# Substitutions in a nanobody against a Streptomyces SsgA family regulator

A methionine, flexible and hydrophobic, sits among a histidine and aspartates on a strand of the target, an SsgA family sporulation and cell division regulator from Streptomyces. That strand, its neighbours and a nearby arginine-bearing helix form the site considered here. The binder is a nanobody (VHH).

Target sequence: MKSCVDHMLDMELVSPLGVRVVVPTQLLYRTQDPLAVELLFHNSVHGLTPWIFARDLLTEGTRTPSGSGDVRIWPTGSRPTSLLHLLLSSPHGSAHLTAPLPAVERWLCRTYRLVPPGSESDALDLDTDLGRFLDGGR

Starting nanobody: QVQLVETGGGLVQPGGSLKLSCAASGSTISTYTLGWYRQAPGKQRELVATMTASGYTFSEDSVKGRFTISRDNAKNTVYLQMNSLKPEDTAVYYCNAYDDDTDPEDYWGQGTQVTVSS

The predicted pose of the binder on its target:
Amino acid sequence: MKSCVDHMLDMELVSPLGVRVVVPTQLLYRTQDPLAVELLFHNSVHGLTPWIFARDLLTEGTRTPSGSGDVRIWPTGSRPTSLLHLLLSSPHGSAHLTAPLPAVERWLCRTYRLVPPGSESDALDLDTDLGRFLDGGR
Amino acid sequence: QVQLVETGGGLVQPGGSLKLSCAASGSTISTYTLGWYRQAPGKQRELVATMTASGYTFSEDSVKGRFTISRDNAKNTVYLQMNSLKPEDTAVYYCNAYDDDTDPEDYWGQGTQVTVSS
Repeated sequence: MKSCVDHMLDMELVSPLGVRVVVPTQLLYRTQDPLAVELLFHNSVHGLTPWIFARDLLTEGTRTPSGSGDVRIWPTGSRPTSLLHLLLSSPHGSAHLTAPLPAVERWLCRTYRLVPPGSESDALDLDTDLGRFLDGGR
Repeated sequence: QVQLVETGGGLVQPGGSLKLSCAASGSTISTYTLGWYRQAPGKQRELVATMTASGYTFSEDSVKGRFTISRDNAKNTVYLQMNSLKPEDTAVYYCNAYDDDTDPEDYWGQGTQVTVSS
């Protein structure tokens, strides 16, 4: 069954000068790609900027520092003001964002209720997946 | 607990307009992020438009300029004004509400059918 878990929250972009800019961010999870999450950062000038990475990487990052290279995630603080940090790197530069940790945790919990840990391969439809390969969605 | 009920769907000609309403009960929605989603047969549910409690709005590219989300906190109601409707807008439209600070649950309506056909 095709389904998604969609959630909008405000993140903050931390600049080198300490200026914080609010970045509305869409959290997306789709059963058609059950191992991954997508973060869409809303920029009023440039539109949407997508980042896609492992769901389990994000989940680990809510508990302890996770990731290396292009995506690094770690928690700080304690409830209710705990934060999730994301350091996203590309050839064009890097961005440091923060989000309310409890909101990200609740959204992840919803994704795991839809597709439980360890059952991600069961969520895939072989006929649908073959169609995506043939259509060039590799 | 929040209960959401969508109304205003129906059959409309291409180029026509509809205004969807979503009445909330059980709690005030003034601090909630509100959204309209749609699902066509055989497709996944997709975001159409959303409005945060602080007033940030977003509309999906396929409906930008044609659909407008709004809220009336006094009536505890969120709206979707749909103009210049096209056959590809045919779907069941769902209202969604959540507040990450106060409520662990997301709430969904039952949906209202919009059919754009000549």

All structures and effects on binding come from a prediction model and its assessment of the interface, and none is measured. Residues are numbered sequentially along each chain, without an antibody numbering scheme.

At the start, the binder's CDR2 lies against target P24, H42 and L48, while its CDR3 reaches target H7 and M8 on the strand and A103, R106 and R110 on the helix. Each candidate is made from, and compared with, the parent sequence, meaning the best design so far.

## T50S, A53V and Y98E

What happens when T50S and A53V in CDR2 are combined with Y98E in CDR3?

The modelled interface improves, and all three are carried forward. Binder Y98 lies against target H7 and M8 and hydrogen bonds to the M8 backbone. Its replacement, E98, stays beside H7 but forms salt bridges with target R106 and R110, a natural pairing for an acid. Binder S50 rests more fully on target M8 than the threonine does, and binder V53 just grazes target D10.

The nanobody also shifts. Its T33 meets target H7 and its T52 meets target M8 and L9, while contacts with target D6, Q32 and L48 lapse. Charge pairing plausibly helps, but no single substitution can take the credit.

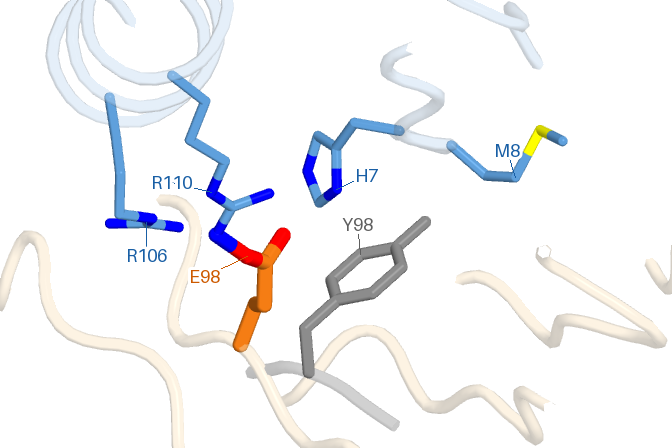
Binder Y98E beside target H7, M8, R106 and R110, with the old side chain gray, the new one orange and target residues blue. Throughout, dashed lines are the polar contacts of just the one model drawn; only those that persist from model to model count as bonds in the text.

## D106M

How does D106M, near the end of CDR3, fare?

It comes out behind in the prediction. Binder D106 forms a salt bridge with target R110, which neutral methionine cannot make, and the model no longer places the nanobody with confidence. Methionine may offer nothing to offset what is removed.

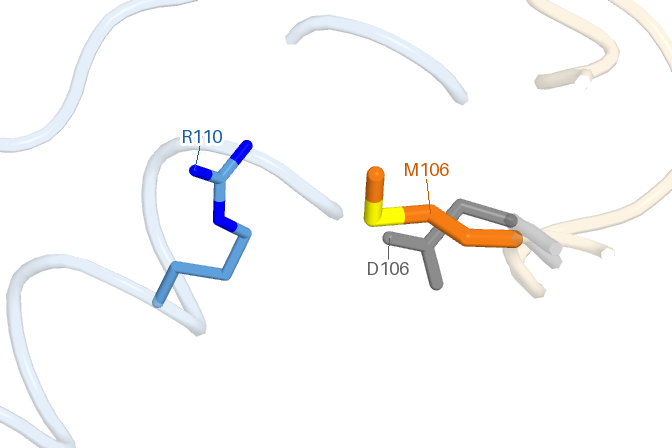
Binder D106M with target R110.

## S50G

What does S50G in CDR2 do?

It brings a large predicted loss. Binder S50 sits against target M8, and with glycine there is no dependable pose. Removing the side chain may both forfeit that contact and loosen the local backbone.

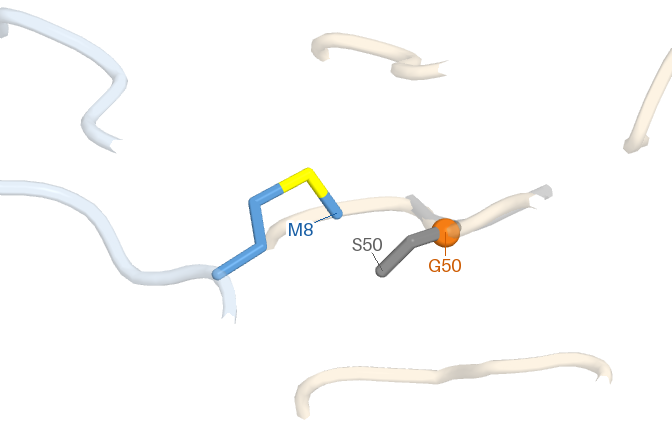
Binder S50G with target M8.

## D99Y

What is the effect of D99Y in CDR3?

The candidate is less likely to bind, by the model. Binder D99 has a backbone-mediated hydrogen bond with target R106, whereas the tyrosine lies against target P100, P102 and A103. Elsewhere, binder V53 gains a hydrogen bond to target D10, and binder F58 reaches target Q26. Against that, binder E98 loses its salt bridge to target R110, and target H7 loses both its packing with binder T33 and its hydrogen bond with binder D100. Accommodating the ring seems to cost more than it returns.

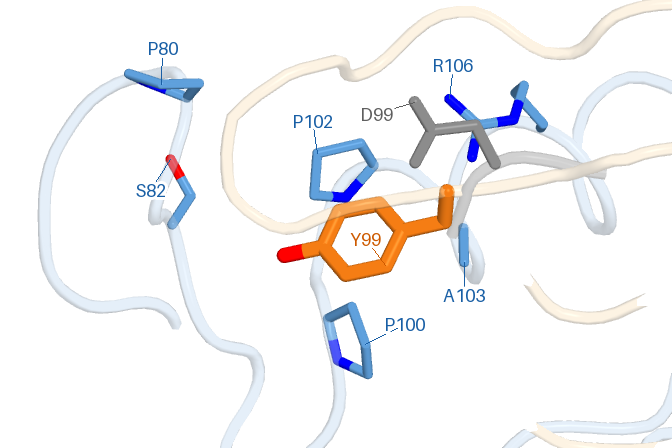
Binder D99Y with target residues including P100, P102, A103 and R106.

## S54T

How does the model respond to S54T in CDR2?

The modelled interface deteriorates sharply. Binder S54 holds target D10 through both side-chain and backbone hydrogen bonds. Threonine keeps the hydroxyl but adds a methyl group, which may disturb this close arrangement, though the candidate yields no reliable pose in which to check.

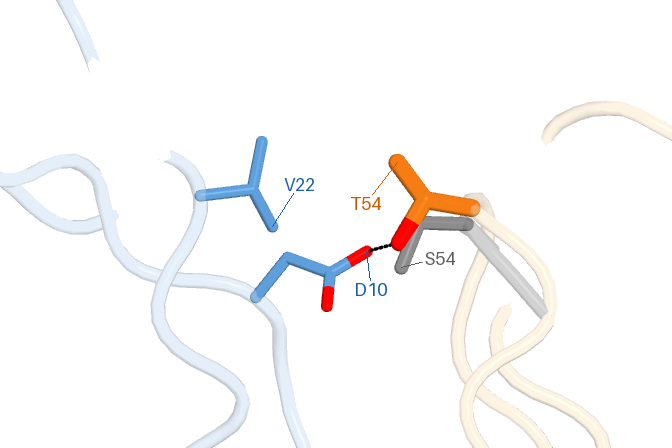
Binder S54T with target D10 and V22.

## T28S, V53A and E98Y

What follows from T28S in CDR1, V53A in CDR2 and E98Y in CDR3 together?

This candidate falls far behind in the prediction, and its placement is uncertain. In the parent sequence, binder T28 has no lasting contact and V53 only brushes target D10, while binder E98 pairs with target R106 and R110. Losing the glutamate is therefore the likeliest cause, although it is not tested alone.

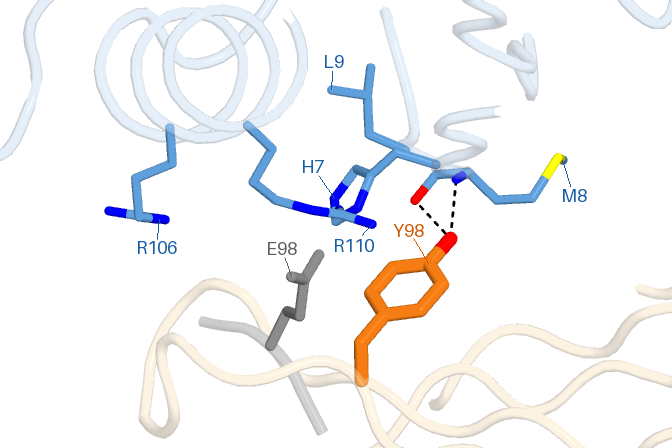
Binder E98Y with target H7, M8, L9, R106 and R110.

## D106P

What does D106P in CDR3 change?

It gives a large predicted gain and joins the parent sequence. The aspartate's salt bridge to target R110 disappears and the proline makes no consistent contact, but binder T102 gains a backbone hydrogen bond to target R106. Proline restricts the backbone and may hold CDR3 in a shape that suits this arginine. Since methionine and proline both remove the charge, with opposite results, the salt bridge alone cannot explain this position.

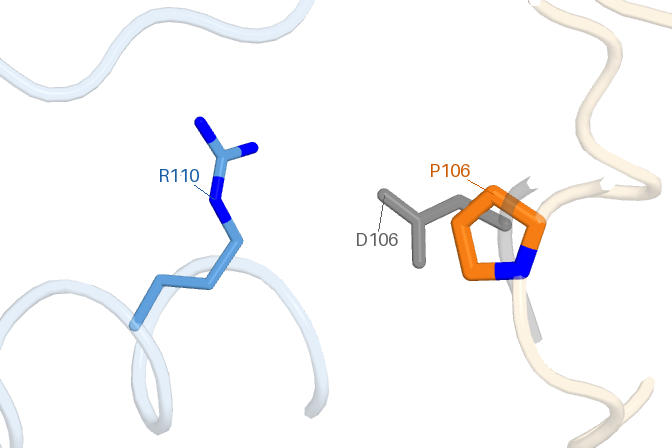
Binder D106P with target R110.

## P104E

Where does P104E, also in CDR3, leave the design?

It is much more likely to bind, by the model, and the substitution is kept. Binder P104 only skims target R106, whereas E104 makes a backbone hydrogen bond to it. No salt bridge appears, so the benefit may come from a freer backbone, perhaps helped by general attraction to the basic helix.

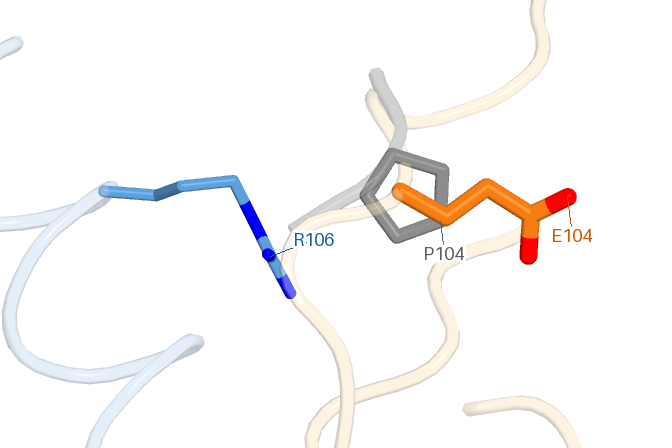
Binder P104E with target R106.

## S50D

How does S50D in CDR2 compare with the parent sequence?

The predicted loss is large, and the model settles on no trustworthy pose. Binder S50 lies against target M8. A carboxylate there would probably have to shed water beside a hydrophobic side chain, and might also be repelled by the strand's aspartates.

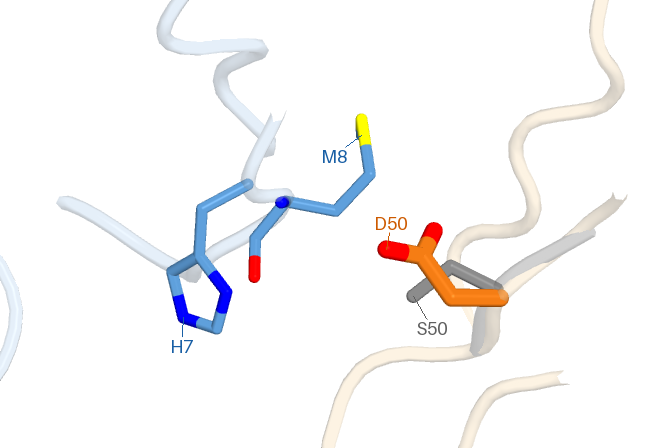
Binder S50D, laid onto the earlier design's pose, with target H7 and M8.

## Y56H

What comes of Y56H in CDR2?

The prediction is about level, so the tyrosine stays. Binder Y56 contacts target M8, P24 and H42 and hydrogen bonds to H42. Histidine retains only the packing against P24 and H42, which suggests that a ring beside those two supplies most of what this position contributes.

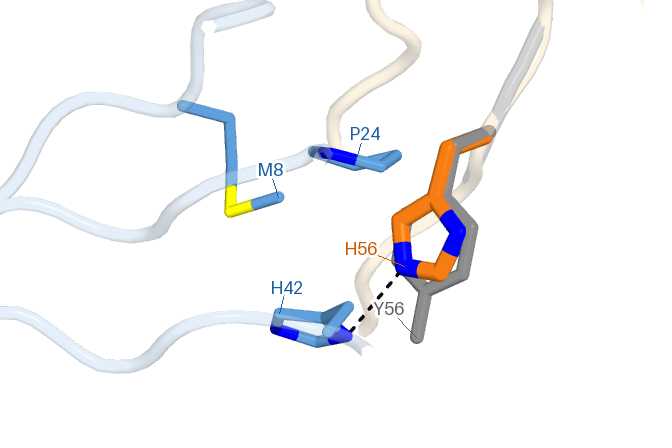
Binder Y56H with target M8, P24 and H42.

## E105D

What happens when E105D shortens a CDR3 side chain?

The modelled interface is essentially unchanged, and the parent sequence stands. Binder E105 has only a glancing contact with target R106, and the aspartate has no persistent one. Binder D103 gains a contact with target R79, without evident benefit.

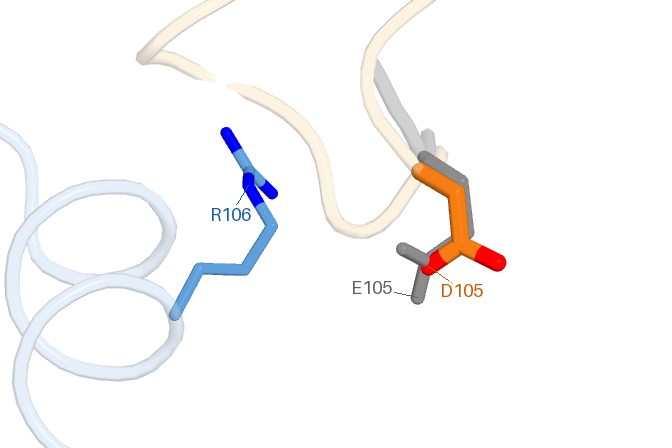
Binder E105D with target R106.

## S50Y, D100N and E104D

How does S50Y in CDR2 fare alongside D100N and E104D in CDR3?

The candidate is far less likely to bind, by the model, and cannot be positioned reliably. In the parent sequence, S50 touches target M8, and binder E104 hydrogen bonds to target R106. Binder D100 hydrogen bonds to target H7 and the A103 backbone while resting against target P100 and A103. Added bulk, lost charge or a shorter side chain could each disturb these contacts, and their effects cannot be separated.

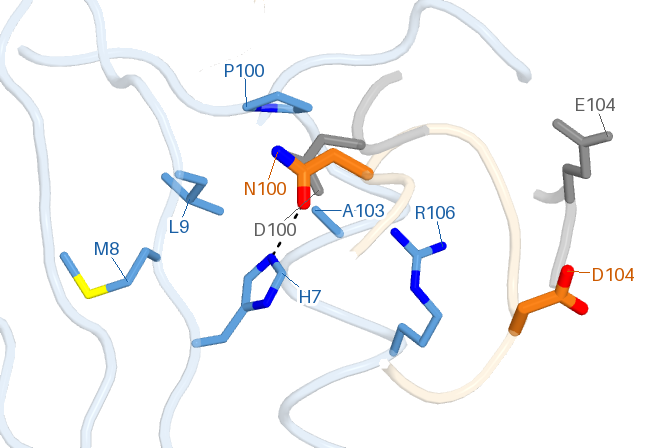
Binder D100N and E104D with target H7, M8, L9, P100, A103 and R106.

## V53A, E98Y and P106D

What if V53A in CDR2, with E98Y and P106D in CDR3, restores three starting residues?

The modelled interface deteriorates greatly. Binder A53 lacks the backbone hydrogen bond that V53 now makes to target D10. Binder Y98 lies against target H7, A103 and R106 and hydrogen bonds to the A103 backbone, but gives up the glutamate's salt bridge with R106. Binder P106, which by now rests on target R106, becomes an aspartate that scarcely reaches target R106 or R110. A poorer fit around target R106 is a reasonable inference, though the result belongs to the three substitutions together.

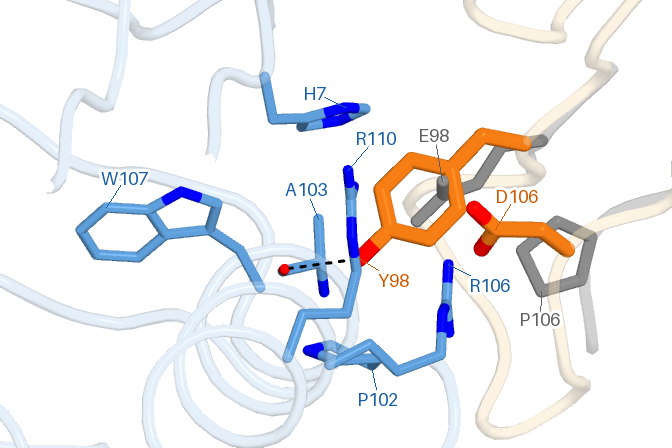
Binder E98Y and P106D with target H7, P102, A103, R106, W107 and R110.

## S50W

What is the result of S50W in CDR2?

It comes out behind in the prediction. Where serine touches only target M8, tryptophan spreads across target D6, H7 and M8. However, binder L47 loses its contact with target D6, and binder V53 its hydrogen bond to target D10. The large ring may ease its neighbours away from the strand.

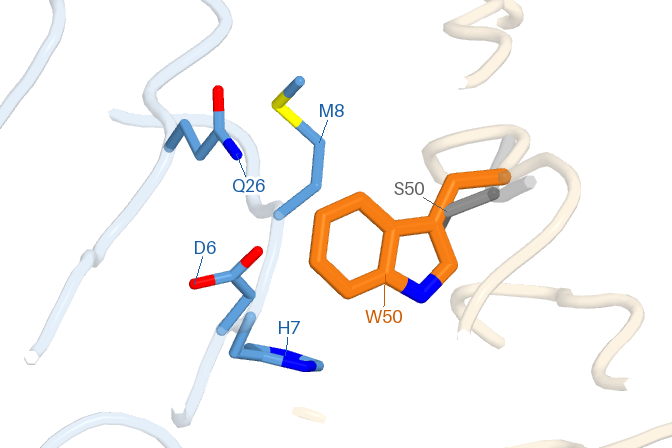
Binder S50W with target D6, H7, M8 and Q26.

## E105L

How is E105L in CDR3 received?

There is no clear predicted gain or loss, and the parent sequence is retained. The glutamate's faint contact with target R106 goes, and leucine finds no stable partner. Together with E105D, this suggests that neither the charge nor the length of this side chain matters much.

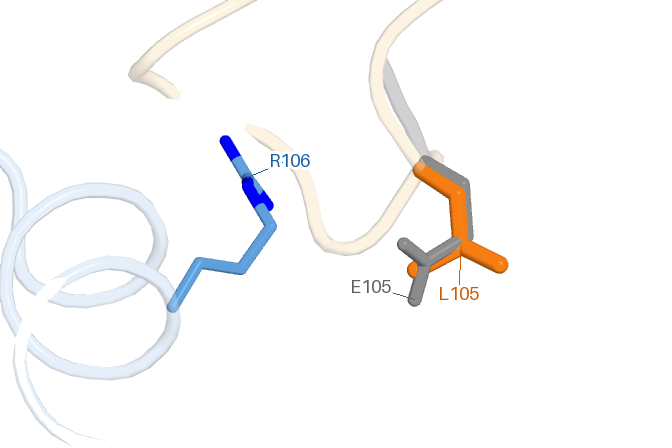
Binder E105L with target R106.

## The design with T50S, A53V, Y98E, P104E and D106P

The best design carries these five substitutions. It comes out far ahead of the starting nanobody in the prediction, and its interface is modelled with confidence.

Final sequence: QVQLVETGGGLVQPGGSLKLSCAASGSTISTYTLGWYRQAPGKQRELVASMTVSGYTFSEDSVKGRFTISRDNAKNTVYLQMNSLKPEDTAVYYCNAEDDDTDEEPYWGQGTQVTVSS

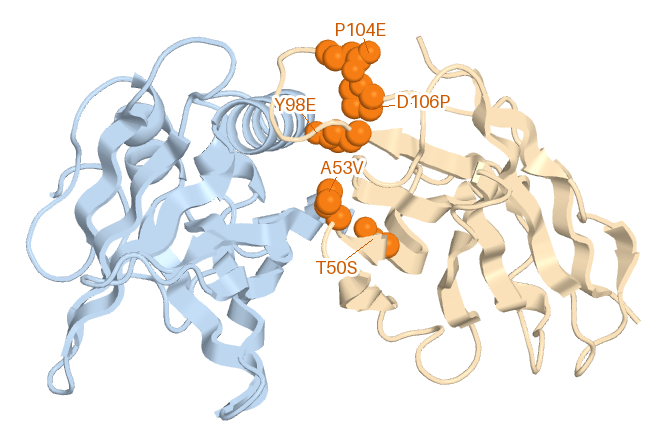
The whole final complex, with the target pale blue, the binder pale orange and the side chains that differ from the start as orange spheres.

## What does this target want from a binder?

Along the target's strands, the predictions favor a closely fitting CDR2. That means a small, neutral serine at binder position 50 against target M8, and hydrogen bonds from binder T52, V53 and S54 to target D10. At binder position 56, either a tyrosine or a histidine ring serves beside target P24 and H42.

At the helix, they favor a CDR3 shaped around target R106. Binder E98 supplies a salt bridge, although it is only ever tested with other substitutions. Binder D99, T102 and E104 add backbone-mediated hydrogen bonds, and binder D100 links target H7 and A103. Proline at binder position 106 and glutamate in place of proline at 104 each bring a large predicted gain, probably through loop shape. Binder position 105 tolerates both acidic and hydrophobic side chains.

The predictions disfavor glycine, aspartate or tryptophan at binder position 50, threonine at 54, tyrosine at 99 and methionine at 106. On this surface, they favor preserving the existing hydrogen bonds over adding a bulky ring that displaces them.